# Redesigning a minibinder against the SUKH-4 immunity protein, substitution by substitution

The target is the SUKH-4 immunity protein from Actinomycetes.

Target sequence: MAADPRFRSLWSEDELIPYPREAWLEGGFSPDMLPAGDEIPLDVAVVYTGFLEGDIELFDTIQLSTEDGSLDIRLIVVGAVADNTDLLYVLDPRTGEILQFDLAQQDIQGVNSNFRTFVEFLYQFALFVEADEGKPGRAERAETLRTVLESIDPAAFAPDGWWPLVISQLR

Starting binder: MRRRRRRRKRRRRKRWFLIFMKLFEDIVEDFEEEEEEVDEIELRMKEKFAIFILSMAMSAWRKIAKDPDDDDFKEGDITLKLQ

The two are predicted to dock like this:
Amino acid sequence: MAADPRFRSLWSEDELIPYPREAWLEGGFSPDMLPAGDEIPLDVAVVYTGFLEGDIELFDTIQLSTEDGSLDIRLIVVGAVADNTDLLYVLDPRTGEILQFDLAQQDIQGVNSNFRTFVEFLYQFALFVEADEGKPGRAERAETLRTVLESIDPAAFAPDGWWPLVISQLR
Amino acid sequence: MRRRRRRRKRRRRKRWFLIFMKLFEDIVEDFEEEEEEVDEIELRMKEKFAIFILSMAMSAWRKIAKDPDDDDFKEGDITLKLQ
């Protein structure tokens, strides 16, 4: 199995995990929506690998339903945040979009256009973290990061989105 | 087993833990300076980000504390259920 060679600068081989690339391609995802190779870094998945427990495993399909049946969709879990936040990152197989689902607020927020750019953003964020030297100059480095990220996935920077919030807090 | 790779991995993870904790502390400090002037929606979004950063710090710390051959990353730490 191969991974994007850039990941080796930040992650060793035992820090890469498989994702179900072939199954997703068979299910209709285009290659443009998926990372290169069939492995991704576990630390890119810091949002989703260390905090899943109970009935849900990474890359499981879950069903999101309302009581009256007005909403009944199936989503793929690609990440989660520690308990008390109820934040779950999901891939919508109908559109390819990555969404943040807030269980406490019952709120959905756009994150990325597809799984490839989601993983790419987390990689770029990891590079930013590796280079951080504290508060002096951080806002300027965050603006540079924003420029890179926006060039990769412009739709992720729609107003009130997740990534614009992330950038605004890096100061 | 490759002890050189394991030791480089542990040092990187310690560094990441410290960086994320510093980011978290800086974010909390900014909350205190801005809280009086922000509305409820903006405050909730900032809280979501702070928790996200703390989660990243805790993830890095768990990697430092565990045996290098540990496969606990696969599951068991998420208490959330959907549906």
């Amino acid at each position: 199995m191969a991974a994007d060679p850039r990941f080796r600068s930040l992650w060793s081989e035992d820090e890469l995990i498989p994702y179900p690339r072939e199954a997703w391609l068979e299910g209709g995802f285009s290659p443009d929506m998926l990372p290169a190779g069939d492995e991704i870094p576990l630390d890119v998945a810091v949002v989703y690998t260390g905090f899943l427990e109970g009935d849900i495993e990474l890359f499981d399909t879950i069903q999101l339903s309302t009581e009256d049946g007005s909403l009944d969709i199936r989503l793929i879990v690609v990440g989660a945040v520690a308990d008390n936040t109820d934040l779950l990152y999901v891939l919508d197989p109908r559109t390819g979009e990555i969404l943040q689902f807030d269980l406490a607020q019952q709120d959905i927020q756009g994150v990325n256009s597809n799984f490839r750019t989601f993983v790419e953003f987390l990689y770029q964020f990891a590079l930013f973290v590796e280079a951080d030297e504290g508060k002096p100059g951080r806002a300027e480095r965050a603006e540079t990061l924003r420029t890179v990220l926006e060039s990769i996935d412009p739709a992720a920077f729609a107003p009130d989105g997740w990534w614009p919030l992330v950038i605004s807090q890096l100061r | 087993m490759r002890r050189r790779r394991r030791r480089r991995k542990r040092r990187r993870r310690k560094r990441w833990f410290l960086i994320f904790m510093k980011l978290f502390e800086d974010i909390v400090e900014d909350f205190e300076e801005e809280e009086e002037e922000v509305d409820e929606i903006e405050l909730r979004m900032k809280e979501k980000f702070a928790i996200f950063i703390l989660s990243m710090a805790m993830s890095a710390w768990r990697k430092i504390a565990k045996d290098p051959d540990d496969d606990d990353f696969k599951e068991g730490d998420i208490t959330l259920k959907l549906q």

The structures and the verdicts below are all computed: "better" or "worse" reflects a predicted interface, and nobody has measured an affinity.

## 1. Phe49→Tyr

When Phe49→Tyr was introduced, the model predicted looser binding. Residue 49 is in the binder's second helix, and the substitution keeps the aromatic ring but adds a polar hydroxyl. The model did not settle on a reliable docking position with either side chain, so no contacts can explain the drop. The working design kept Phe49.

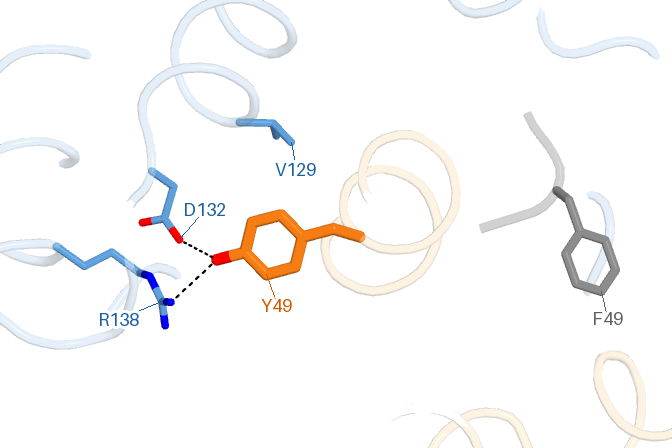
Close-up of binder Phe49→Tyr, old side chain gray and new one orange, with target residues Val129, Asp132 and Arg138 in blue; the old binder is laid onto the new pose. In every panel, a dashed line is a polar contact in that particular model; the discussion ignores those that don't recur across predictions.

## 2. Arg44→Glu/Ile51→Met

Arg44→Glu/Ile51→Met was probably a neutral change, by prediction. Both residues are in the binder's second helix. The first substitution reverses a charge, while the second swaps one greasy side chain for a more flexible one. Docking was still unresolved before and after, so the contacts say nothing about either residue. The working design stayed as it was.

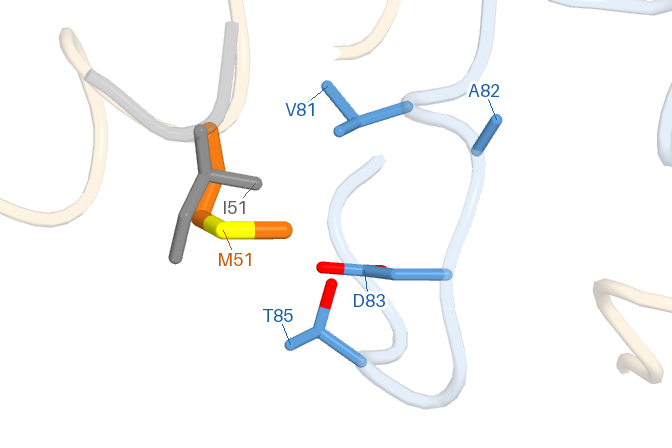
Close-up of binder Ile51→Met with target residues Val81, Ala82, Asp83 and Thr85.

## 3. Ser55→Leu

The predicted binding outlook for Ser55→Leu was negative. This second-helix position went from a small polar side chain to a bulkier, greasy one. Again there was no dependable placement on the target for either version, so the reason stays open. Ser55 remained in the working design.

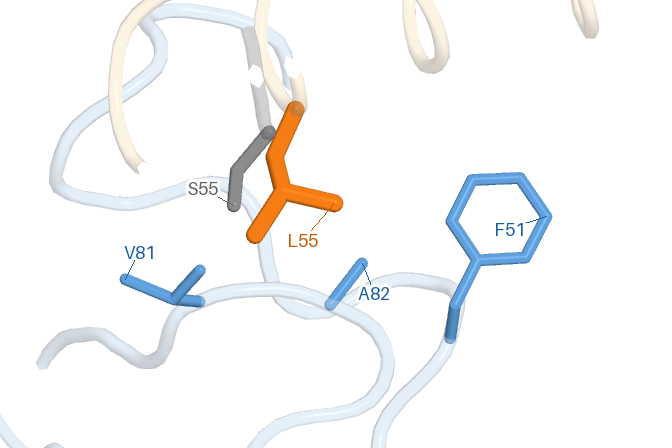
Close-up of binder Ser55→Leu with target residues Phe51, Val81 and Ala82.

## 4. Arg12→Pro/Lys81→His

For the Arg12→Pro/Lys81→His variant, predicted affinity held steady. Arg12 is in the binder's first helix and Lys81 is near the end of its third. Proline usually disrupts helices, and the first substitution also removes a positive charge, yet the prediction hardly moved. With no trustworthy pose on either side, the contacts can't say why. Neither substitution was carried forward.

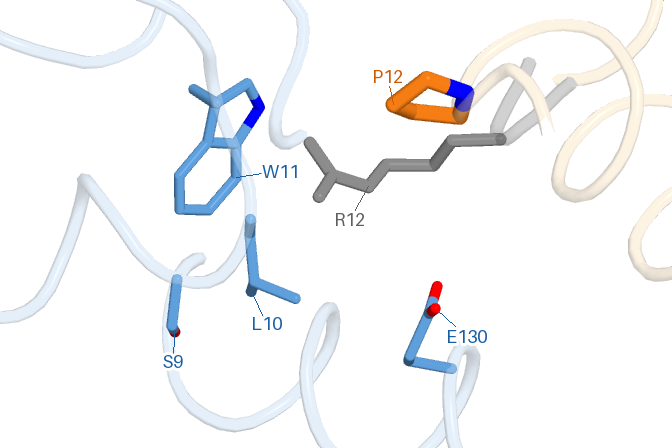
Close-up of binder Arg12→Pro with target residues Ser9, Leu10, Trp11 and Glu130.

## 5. Ile51→Phe

With Ile51→Phe in place, the model predicted steady binding. The isoleucine had no reliable contacts to compare against. The new phenylalanine, still in helix 2, was modelled against the target's Asn84, in a loop. That neighbor is polar, so a larger greasy ring may have had little to gain there. The working design kept Ile51.

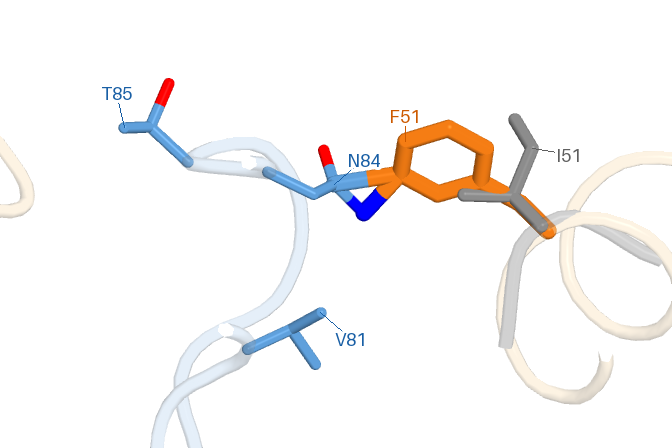
Close-up of binder Ile51→Phe with target residues Val81, Asn84 and Thr85.

## 6. Arg13→Tyr/Lys22→Arg

Arg13→Tyr/Lys22→Arg was probably a better binder, by prediction, and it became the working design. Both positions are in the binder's first helix, and neither had a dependable contact before. Now Tyr13 hydrogen-bonded to the target's Glu15. Arg22 formed a salt bridge with the target's Asp132, hydrogen-bonded to that residue's backbone, and lay against Glu133 and Gly134, though it also sat near the like-charged Arg138. Arginine plausibly suits this largely acidic loop, but the two substitutions came together, so neither can claim the gain.

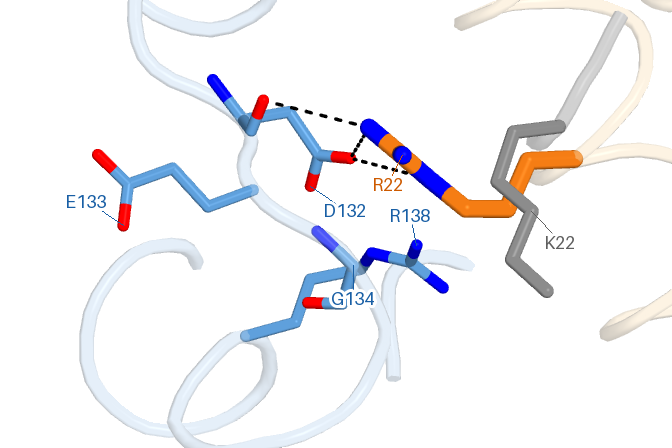
Close-up of binder Lys22→Arg with target residues Asp132, Glu133, Gly134 and Arg138.

## 7. Trp16→Arg

The predicted outlook for Trp16→Arg was positive, and the working design now carried Arg16. In helix 1, the tryptophan had rested on the target's Val44, Ala45 and Glu130, with a hydrogen bond to Glu130. The arginine made a salt bridge with Glu130 and hydrogen-bonded to the backbone of Leu10. The likely reason is charge: arginine can pair with an acid where tryptophan cannot. The whole pose also shifted, though, and the binder's Arg44 and Lys48 lost hydrogen bonds to the target's Gln105, Gln100 and Gln109.

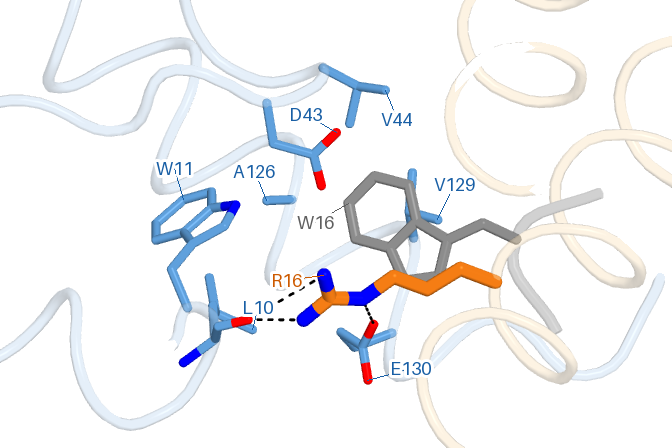
Close-up of binder Trp16→Arg with target residues Leu10, Trp11, Asp43, Val44, Ala126, Val129 and Glu130.

## 8. Lys9→Arg/Asp26→Asn

For the Lys9→Arg/Asp26→Asn variant, predicted affinity declined. Both residues are in helix 1. Arg9 kept the salt bridge with the target's Asp14 but no longer lay against Glu15. Asp26 had paired with the target's Arg138 and rested on Lys135; Asn26 instead hydrogen-bonded to the backbone of Arg171. The pose moved, and the binder's Arg22 lost its contacts with Asp132. Losing a negative charge beside basic residues is a plausible cause, but this pair can't settle it. The working design was unchanged.

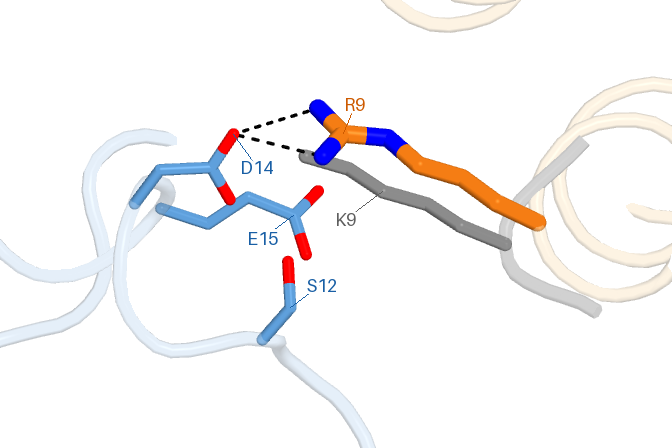
Close-up of binder Lys9→Arg with target residues Ser12, Asp14 and Glu15.

## 9. Asp26→Asn

Introducing Asp26→Asn alone gave much looser predicted binding. The residue's own contacts changed just as in the previous round: the salt bridge with the target's Arg138 and the packing on Lys135 gave way to a hydrogen bond with the backbone of Arg171. Elsewhere, the binder's Arg15 lost its salt bridge with Glu130, and Arg22 again let go of Asp132. Asparagine is close to aspartate in size but uncharged, so the missing charge is the likeliest culprit. Asp26 stayed.

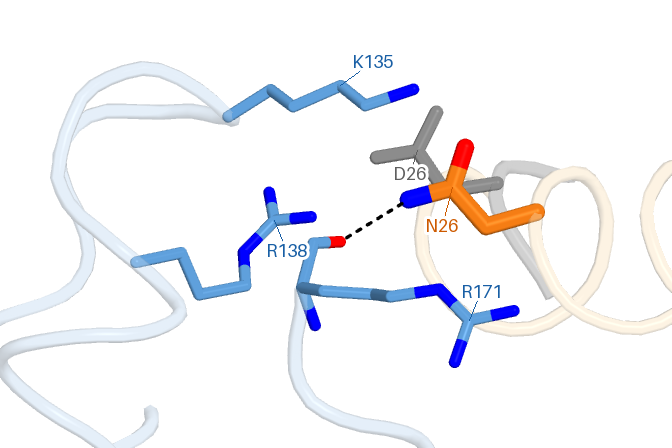
Close-up of binder Asp26→Asn with target residues Lys135, Arg138 and Arg171.

## 10. Met56→Tyr/Lys63→Arg

Met56→Tyr/Lys63→Arg was probably a worse binder, by prediction. Both residues are in helix 2. Met56 had no lasting contact with the target, and Tyr56 only grazed Asp43, Val47 and Leu122. Lys63 had a salt bridge with the target's Asp43, which Arg63 exchanged for one with Glu15. Since a charge pair was present either way, these contacts don't clearly account for the drop. The working design kept Met56 and Lys63.

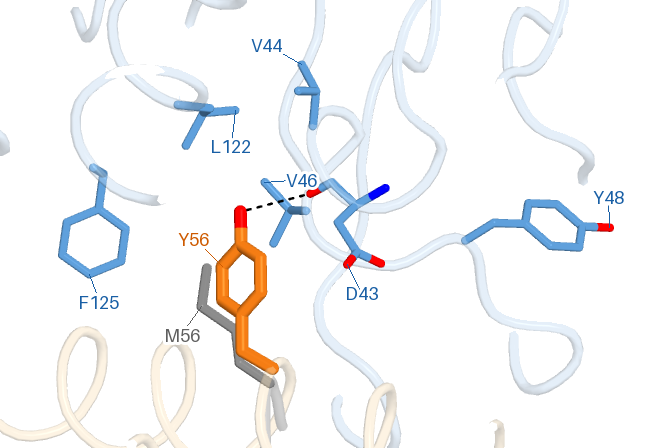
Close-up of binder Met56→Tyr with target residues Asp43, Val44, Val46, Tyr48, Leu122 and Phe125.

## 11. Lys9→Tyr/Asp26→Trp/Asp30→Tyr

The predicted outlook for Lys9→Tyr/Asp26→Trp/Asp30→Tyr was strongly negative. Three charged residues of helix 1 became aromatic. Previously, Lys9 paired with the target's Asp14, Asp26 with Arg138, and Asp30 with both Lys135 and Arg171. Afterward the model could no longer place the binder reliably. Removing three charges that each faced an opposite one fits that collapse, though the shares can't be separated. Nothing was carried forward.

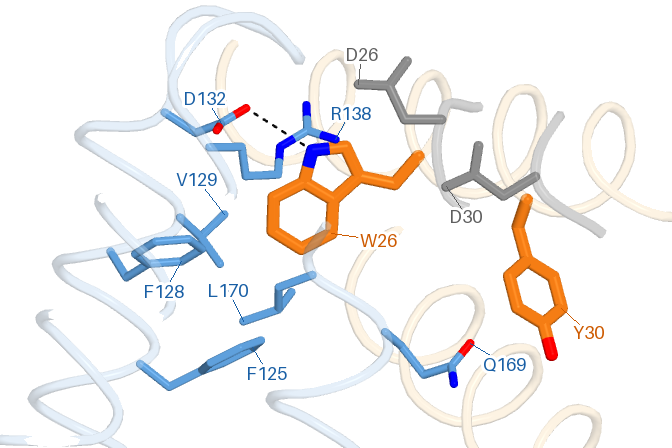
Close-up of binder Asp26→Trp and Asp30→Tyr with target residues Phe125, Phe128, Val129, Asp132, Arg138, Gln169 and Leu170.

## 12. Asp26→Gly/Lys63→Arg

For the Asp26→Gly/Lys63→Arg variant, predicted affinity fell sharply. Glycine leaves position 26 with no side chain to meet the target's Arg138 and Lys135, and it tends to loosen helices. Lys63→Arg keeps the positive charge that had faced Asp43. The reliable pose disappeared here too. Loss of the Asp26 charge may well have contributed, but the two substitutions were made together. The working design stood.

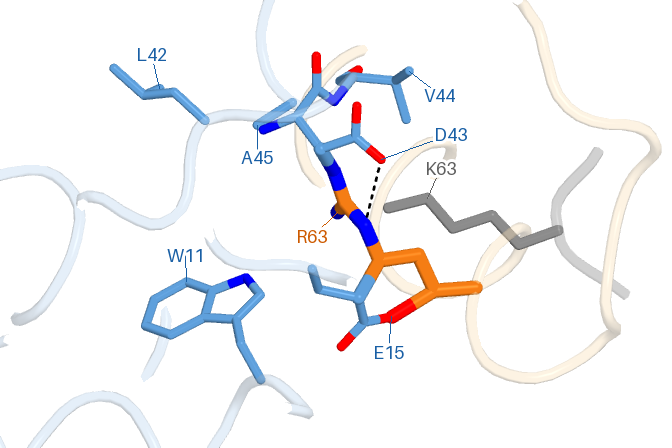
Close-up of binder Lys63→Arg with target residues Trp11, Glu15, Leu42, Asp43, Val44 and Ala45.

## 13. Phe20→Tyr/Met56→Phe/Ala60→Gln

With Phe20→Tyr/Met56→Phe/Ala60→Gln introduced, the model predicted tighter binding, and all three entered the working design. In helix 1, Tyr20 stayed on the target's Val129, as Phe20 had. In helix 2, Met56 and Ala60 had lacked steady contacts; Phe56 now lay against Val46 and Phe125, and Gln60 hydrogen-bonded to Asp43. A greasy ring suits that greasy patch, which may be part of the gain. Some helix 1 contacts with Glu15 and Glu130 were lost, and no single substitution can be credited.

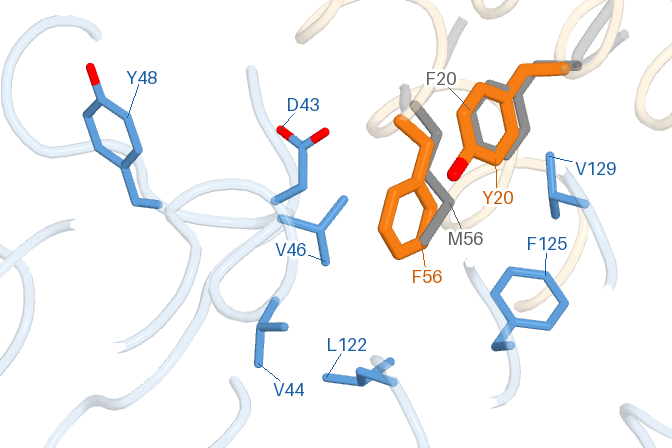
Close-up of binder Met56→Phe and Phe20→Tyr with target residues Asp43, Val44, Val46, Tyr48, Leu122, Phe125 and Val129.

## 14. Arg12→Leu/Arg62→Met

Arg12→Leu/Arg62→Met was probably a neutral change, by prediction. Arg12, in helix 1, gave up a salt bridge with the target's Glu15, and Leu12 merely brushed Glu130. Arg62, in helix 2, gave up one with Asp83, while Met62 settled on Phe51. That new greasy contact may have offset some of the lost charge pairing. The working design kept both arginines.

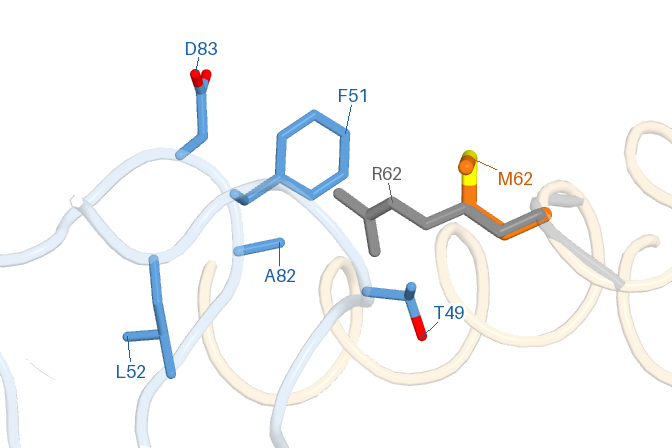
Close-up of binder Arg62→Met with target residues Thr49, Phe51, Leu52, Ala82 and Asp83.

## 15. Ile41→Arg/Met58→Ile

The predicted outlook for Ile41→Arg/Met58→Ile was positive, and both became part of the working design. These helix 2 residues had no steady contact before. Arg41 hydrogen-bonded to the target's Gln109 and to the backbone of Asp160, while Ile58 made only slight contact with Ala82. Nearby, the binder's Ser55 gained a hydrogen bond to the backbone of Ala82, and Arg62 lost its salt bridge with Asp83. Arg41's new polar contacts are the more visible change, but the pair was not tested apart.

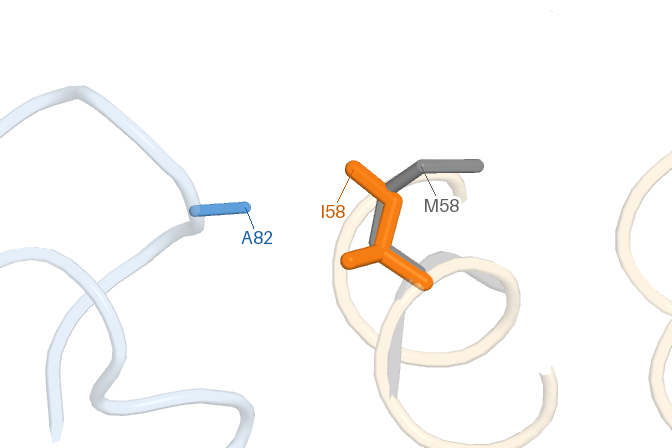
Close-up of binder Met58→Ile with target residue Ala82.

## 16. Ile58→Tyr/Gln60→Val

For the Ile58→Tyr/Gln60→Val variant, predicted affinity dropped steeply. Tyr58 had only a glancing contact with the target's Asp83, much as Ile58 had with Ala82. Val60 lost Gln60's hydrogen bond to Asp43, as expected of a side chain that cannot form one. The binder's Ser55 also lost its hydrogen bond to the backbone of Ala82. These losses point the right way but look small for so large a fall. The working design was retained.

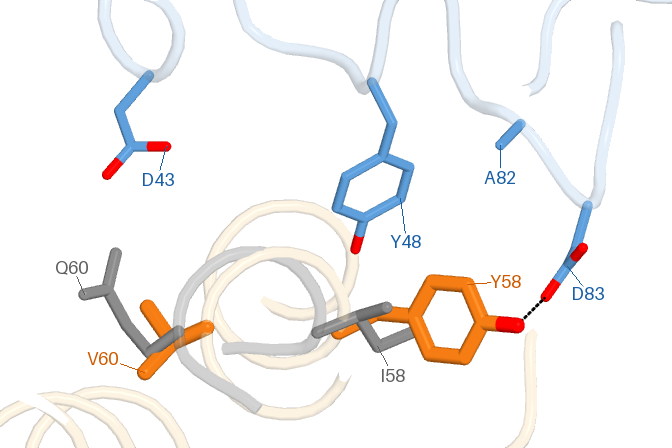
Close-up of binder Ile58→Tyr and Gln60→Val with target residues Asp43, Tyr48, Ala82 and Asp83.

## 17. Ile51→His

Introducing Ile51→His left predicted binding steady. Ile51 rested on the target's Val81. His51 did too, while also reaching Asp83 and Asn84 and hydrogen-bonding to the backbone of Ala82. More contacts brought no predicted gain; the cost of burying a polar ring may have canceled them. Ile51 stayed in the working design.

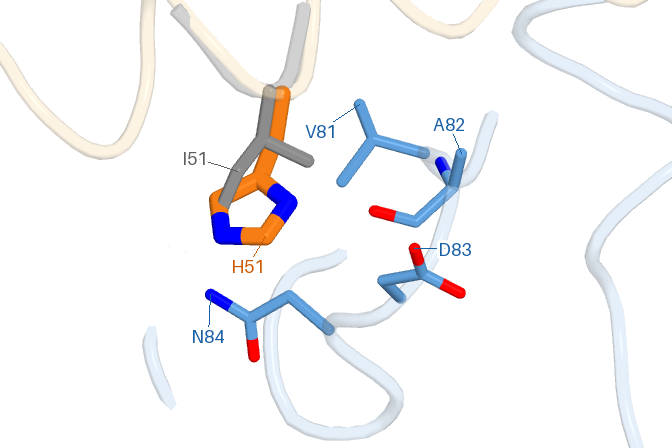
Close-up of binder Ile51→His with target residues Val81, Ala82, Asp83 and Asn84.

## 18. Arg16→Tyr/Phe49→Met

Arg16→Tyr/Phe49→Met was probably a worse binder, by prediction. In helix 1, Tyr16 kept a hydrogen bond to the target's Glu130 but lost the salt bridge and the bond to Leu10's backbone. In helix 2, Phe49 had covered Trp162, Val166, Gln169 and Leu170; Met49 reached only Val166 and Gln169. Lost charge pairing and lost aromatic surface could each have contributed. The substitutions were not adopted.

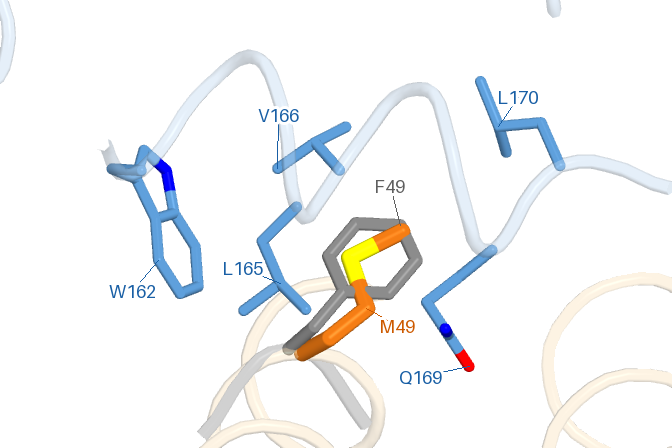
Close-up of binder Phe49→Met with target residues Trp162, Leu165, Val166, Gln169 and Leu170.

## The best design and what this target wants

The best design was the one from round 15, predicted to be far better than the start and with a confident modelled interface.

Final binder: MRRRRRRRKRRRYKRRFLIYMRLFEDIVEDFEEEEEEVDERELRMKEKFAIFILSFAISQWRKIAKDPDDDDFKEGDITLKLQ

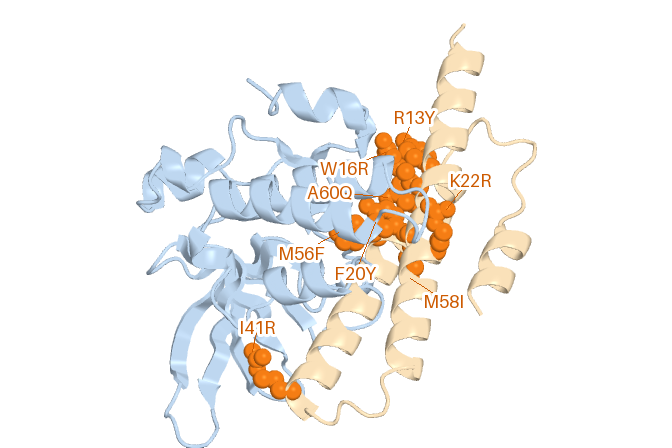
The whole final complex, target pale blue and binder pale orange, with the side chains that differ from the start shown as orange spheres.

The predictions favor a first helix whose charges mirror the target's. Its early part should be basic: Lys9, Arg15, Arg16 and Arg22 face the target's Asp14, Glu130 and Asp132. Position 16 has the clearest support, since arginine alone beat tryptophan. Arg12 looks more expendable, as both variants that replaced it came out neutral.

Farther along, the pattern flips. Asp26 faces the target's Lys135 and Arg138 and should stay acidic: asparagine alone was heavily penalized, and the variants with tryptophan or glycine fared just as badly alongside other substitutions. Asp30 and Glu34 also meet basic residues, but Asp30 was tested only in a group and Glu34 not at all.

The second helix calls for greasy side chains where it meets greasy surface. Phe49, against Trp162, Val166 and Leu170, is best left alone; tyrosine was worse, and so was methionine in a paired variant. Phe56 and Ile58 belong to improved combinations, while variants with tyrosine at either position did worse, also in combination. Position 51 is forgiving: methionine, phenylalanine and histidine all left the prediction about level.

Between those contacts, polar groups have a place. Ser55 should stay small, since leucine was worse, and Gln60 and Arg41 offer hydrogen bonds to Asp43 and Gln109, though their value was never isolated.

Above all, the predictions advise against neutralizing Asp26, trimming Phe49, or counting contacts as if each were worth the same.